The target is the host attachment protein from Flavobacterium: MKNWKKQTGVWIDSSEAVIITLFDGGENVTEIKSGIYYDDEIDKGASSRYGQEAHHYKYGKQNNNQLDHFLDNVISQVKESDELFIFGPAETKTKLHQKIYDEHLIDYRKLKSVQATNKMTPSEILANVKEFYKN

The starting binder is a nanobody, numbered sequentially along its chain: QVQLQESGGGLVQPGGSLRLSCTASESLSSLNYVGWYRQISGKERELVARIFIELGHPDYSDSVKGRFTITRDNTKNTVYLQMNSLKRGDTAVYYCNALPQNAPPGSQIWGQGTQVTVSS

All structures and effects on binding are a prediction model's presumably sensible estimates, and none has been measured.

Step 1 makes the mutation L55F in the binder's CDR2, and the predicted effect is negative. The original leucine rests against T94, H97 and Q98 on a target helix, whereas the phenylalanine variant cannot be placed with confidence. A rigid aromatic ring may fit this surface less well than a smaller, branched side chain. The starting sequence remains the working design.

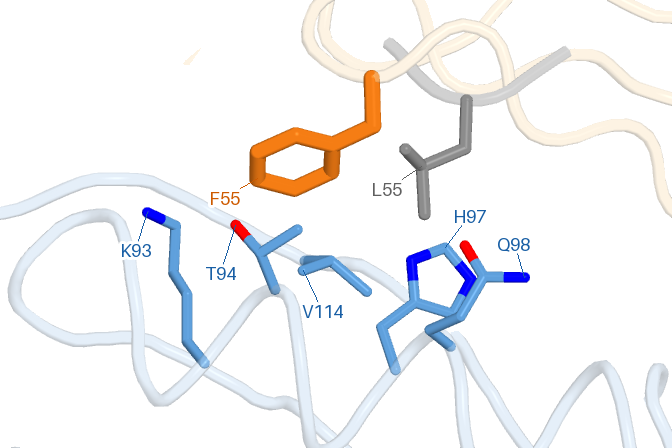
L55F is shown with the old side chain in gray, the new one in orange, and target residues, including T94, H97 and Q98, in blue. Throughout, dashed lines are the polar contacts of just the one model drawn; only those that persist from model to model count as bonds in the text.

Step 2, N102V in CDR3, is expected to hurt. The asparagine lies against Q115 on a target strand, and with valine the model finds no reliable binding arrangement. Valine branches right next to the backbone, which may be awkward at this point in the loop.

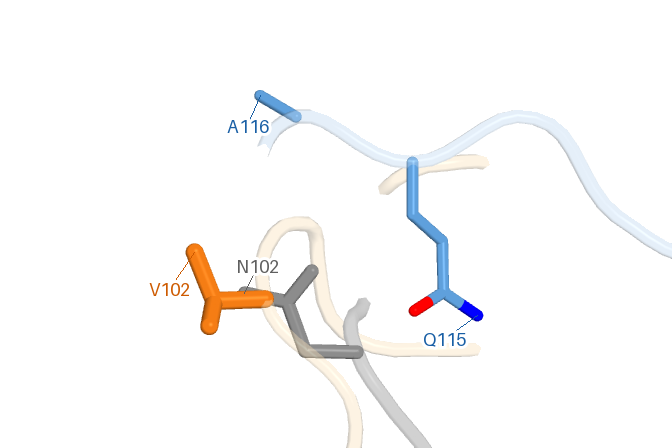
N102V is shown beside target Q115 and A116.

In step 3, the CDR2 mutation H57P is predicted to be harmful. The histidine hydrogen-bonds to target Q98 and nestles against Q98, Y101 and Y108. The variant's placement is uncertain, plausibly because proline reaches less far and restricts the loop's backbone.

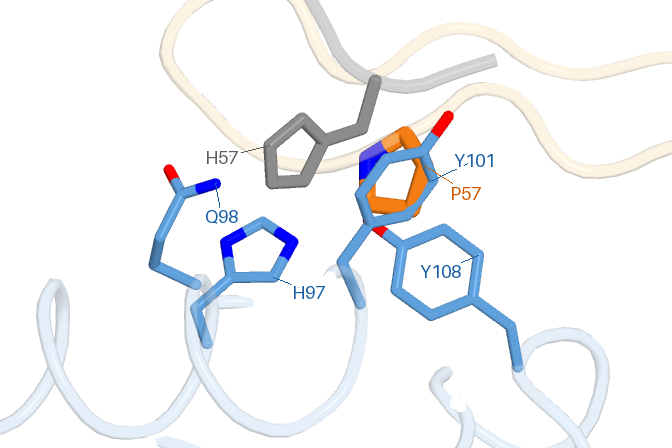
H57P is laid onto the working design's pose, near target Q98, Y101 and Y108.

Step 4 puts N32L into CDR1, making the nanobody less likely to bind, by the model. The asparagine sits against target S113 and forms hydrogen bonds with it and with the backbone of V114. Leucine is similar in size, but its side chain cannot make these bonds, which may explain why no convincing complex emerges.

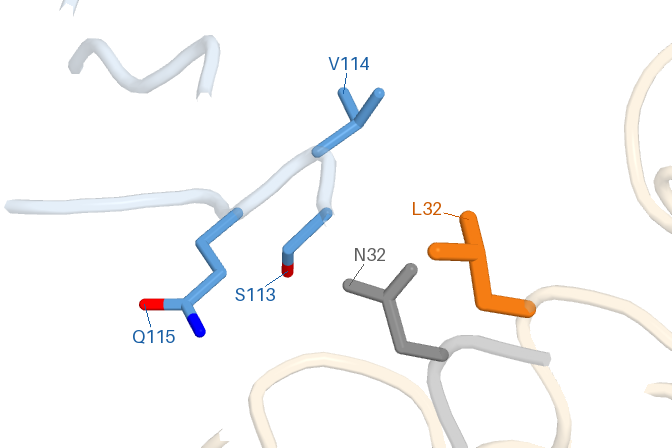
N32L is shown alongside target S113, V114 and Q115.

Step 5 tests Y33R, also in CDR1, and the result is inferior by the score. The tyrosine only grazes target K112, and the arginine variant has no dependable pose. Little direct contact is at stake, so the cost may come from placing a positive charge beside a lysine.

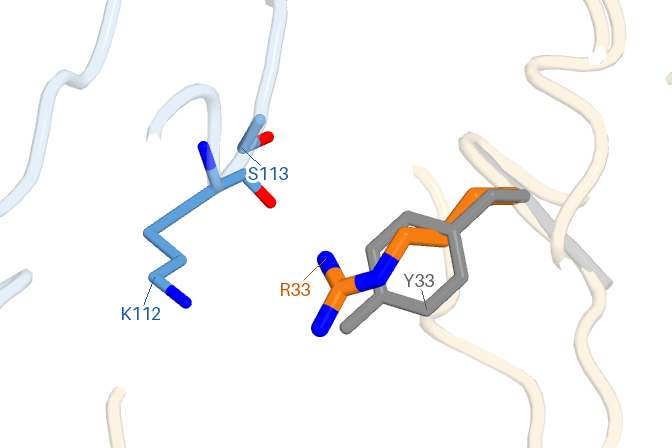
Y33R is superimposed on the working design's pose, beside target K112 and S113.

In step 6, L55Q in CDR2 has a negative predicted effect. Leucine's fit against target T94, H97 and Q98 gives way to an uncertain binding mode. Although those residues are polar, their carbon atoms offer a surface that probably suits leucine better than an amide.

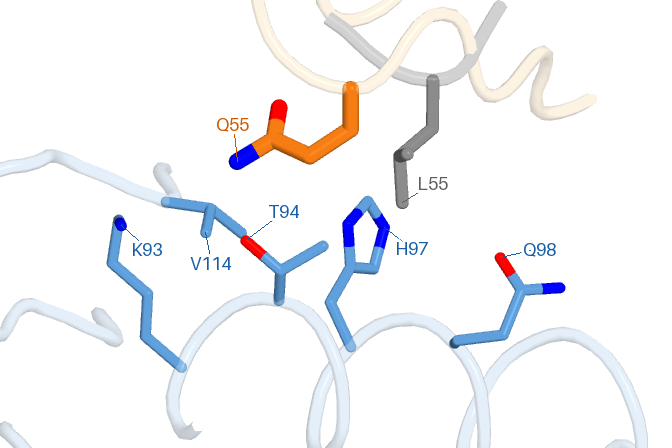
L55Q is shown with target T94, H97 and Q98.

Step 7, N32A in CDR1, is predicted to be harmful. A methyl group cannot reproduce the asparagine's hydrogen bonds to target S113 and the V114 backbone, and the model is unsure where the variant sits. Since both leucine and alanine fall short, the polar amide seems to be what matters here.

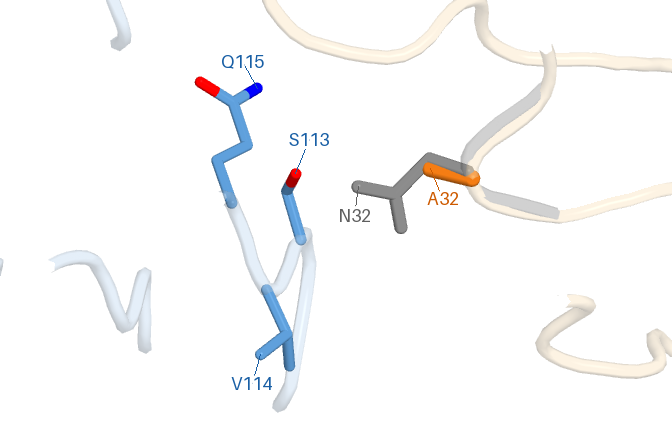
N32A is overlaid on the working design's pose, next to target S113, V114 and Q115.

Step 8 introduces E54M in CDR2, and the predicted effect is strongly negative. The glutamate forms a salt bridge with target K93. Uncharged methionine cannot do so, and the loss of that attraction is a plausible reason why the variant lacks a trustworthy pose.

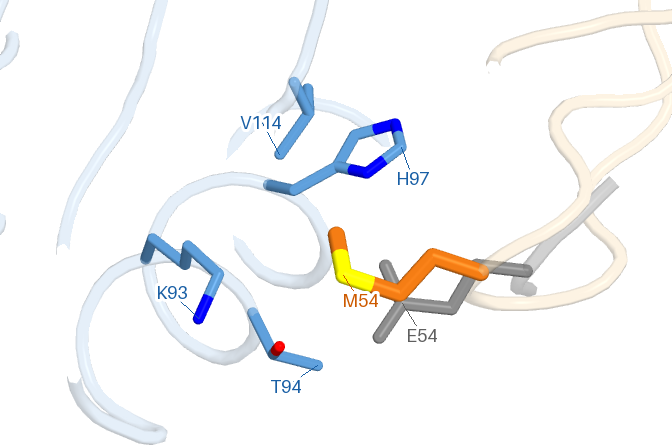
E54M is shown near target K93, T94 and H97.

Step 9, L55R in CDR2, is expected to hurt badly. A long, charged side chain replaces the leucine that meets target T94, H97 and Q98, leaving the complex poorly defined. Partly burying a charge is costly, and nearby target lysines such as K93 may add repulsion.

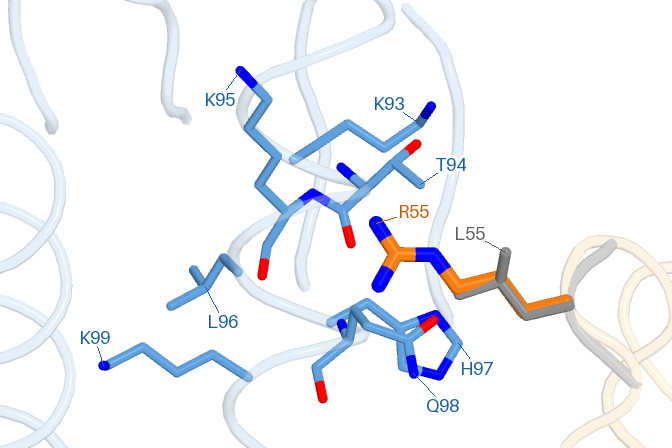
L55R is laid onto the working design's pose, against target residues K93 through K99.

With L55M in step 10, the design is inferior by the score. Methionine is hydrophobic, yet it yields no reliable counterpart to leucine's contacts with target T94, H97 and Q98. Together with phenylalanine, glutamine and arginine, it suggests that this site favors leucine's compact shape as well as its nonpolar character.

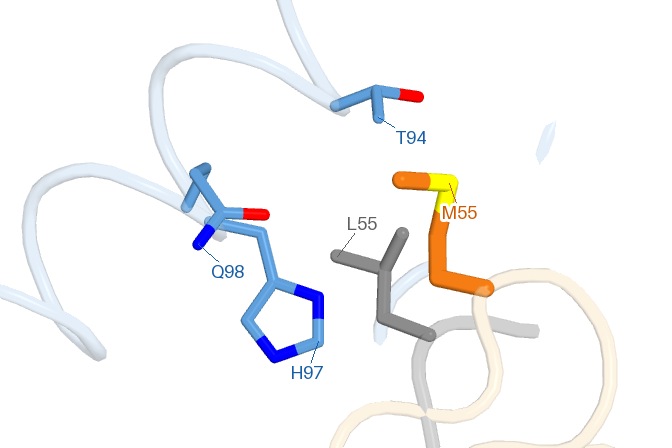
L55M is shown beside target T94, H97 and Q98.

Step 11 makes Y33N in CDR1, and the predicted effect is positive. Where tyrosine merely brushes target K112, asparagine forms a hydrogen bond to that residue's backbone. A short, neutral amide apparently reaches the main chain without bringing arginine's charge near the lysine. Y33N enters the working design.

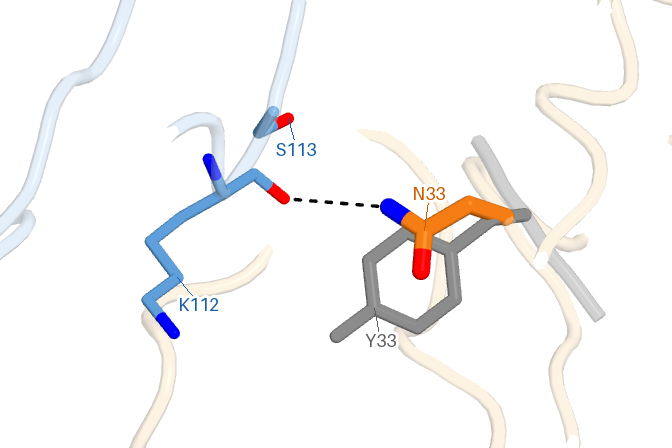
Y33N is shown with target K112 and S113.

In step 12, P104F in CDR3 is predicted to be harmless, with no clear gain. The proline leans on target F132, and phenylalanine contacts both F132 and E131. A wider contact does not necessarily make a better design, and the mutation is not kept.

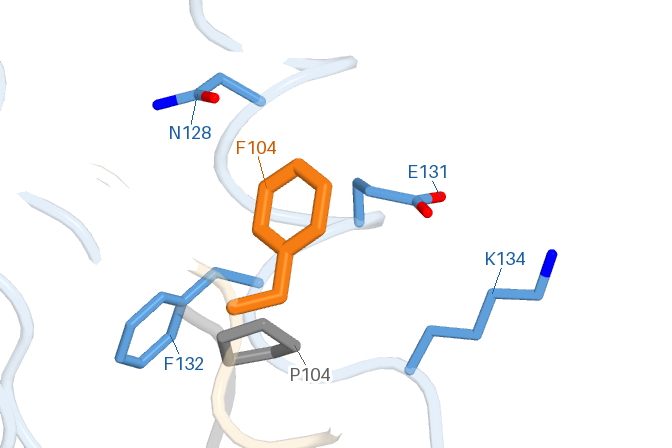
P104F is shown near target N128, E131, F132 and K134.

Step 13, P104G at the same position, is expected to help. Glycine retains only a faint touch of target F132, where proline sits firmly, so the contacts do not explain the gain. One possibility is that a freer backbone lets CDR3 settle more comfortably. The working design now carries Y33N+P104G.

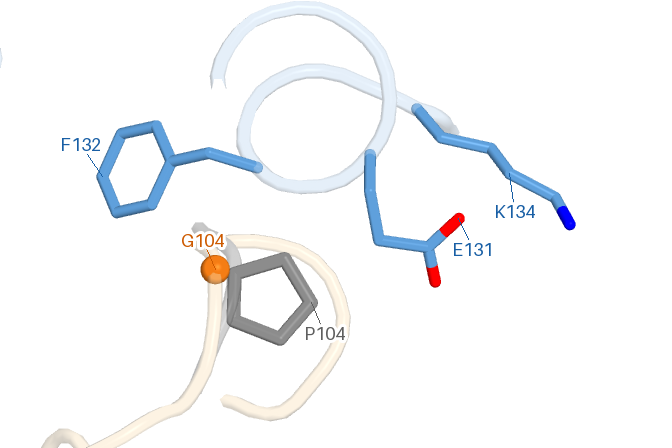
P104G is shown near target E131, F132 and K134.

Step 14 adds Q101P in CDR3, leaving the nanobody less likely to bind, by the model. The glutamine only skims target Q115, and proline has no consistent target contact. Changes also appear in CDR2: binder F52 gains contact with target K112, but binder L55, H57 and P58 lose their packing against target T94, Q98 and Y101, respectively. Constraining one loop may thus shift how the whole nanobody sits. The glutamine stays.

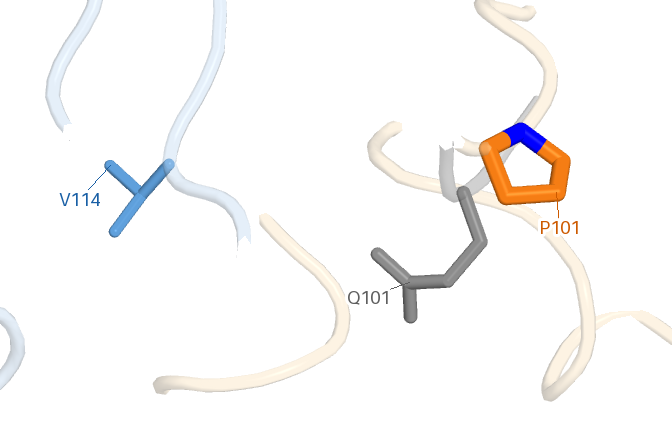
Q101P is shown with target V114.

For step 15, N102M in CDR3, the predicted effect is neutral. In the current working design, the asparagine lightly touches target Q115 and A116, while methionine lies more closely against Q115. An unbranched chain may be easier to accommodate than valine, although step 2 uses a different background. The working design is unchanged.

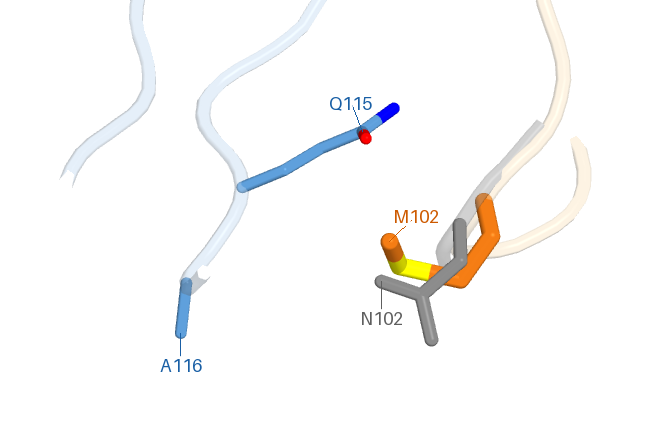
N102M is shown beside target Q115 and A116.

Step 16, H57L in CDR2, is predicted to be very helpful. Here the histidine hydrogen-bonds to target Q98 and rests against Q98 and Y101. Leucine gives up the hydrogen bond, keeps both packing contacts and adds target H97. A nonpolar fit along the helix seems to be worth more than that bond, even though binder R50 now lies close to the like charge of target K112. H57L is kept.

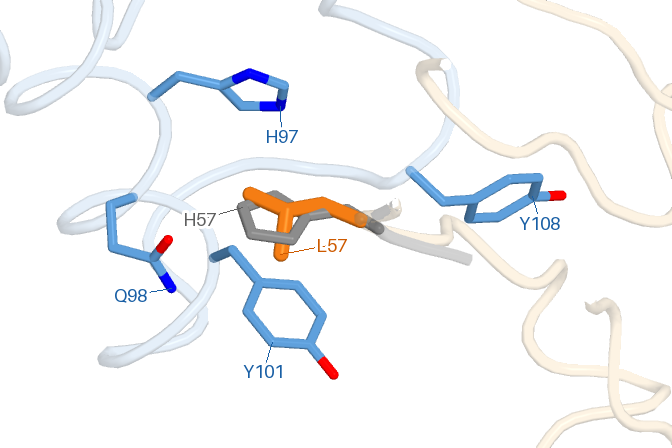
H57L is shown among target H97, Q98, Y101 and Y108.

The best design overall is Y33N+H57L+P104G, which has a confidently predicted interface and is far superior to the start by the score: QVQLQESGGGLVQPGGSLRLSCTASESLSSLNNVGWYRQISGKERELVARIFIELGLPDYSDSVKGRFTITRDNTKNTVYLQMNSLKRGDTAVYYCNALPQNAGPGSQIWGQGTQVTVSS

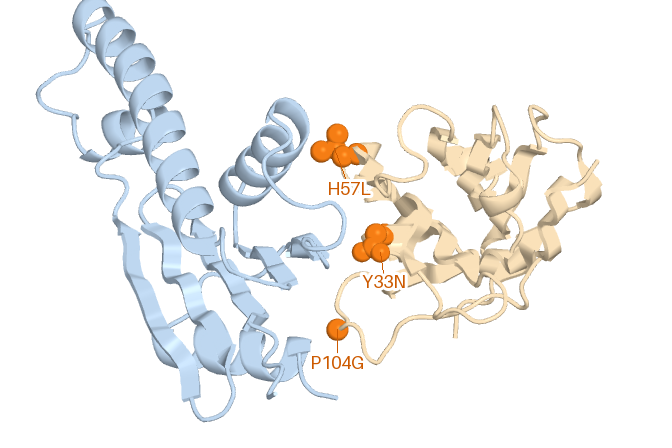
The whole final complex is shown with the target in pale blue, the binder in pale orange, and the side chains changed by Y33N+H57L+P104G as orange spheres.

The predictions favor a binder that brings nonpolar side chains to the target's helix and hydrogen bonds to its strand and adjoining loop. At the helix, leucines at binder positions 55 and 57 together cover target T94, H97, Q98 and Y101, assisted by binder F52 and P58. At the strand and loop, short neutral amides are preferred: binder N32 bonds to target S113 and the V114 backbone, and binder N33 to the backbone of target K112. Glutamate is also worth retaining at binder position 54, given the large predicted cost of methionine, although its salt bridge is not among the final contacts.

Other parts of the modelled interface are untested by mutation. Binder R50 bonds to the backbone of target Y108 and L111, while binder L47, D59 and S61 gather around target Y108. In CDR3, the backbone of A103 bonds to target Q115, and P105 rests on target F132. Between those two binder residues, the model prefers glycine at position 104, despite its sparse contact.

The predictions argue against proline at binder positions 57 and 101, nonpolar replacements at 32, arginine at 33 and valine at 102. At position 55, they favor leucine over aromatic, polar and longer flexible side chains, and above all over positively charged arginine.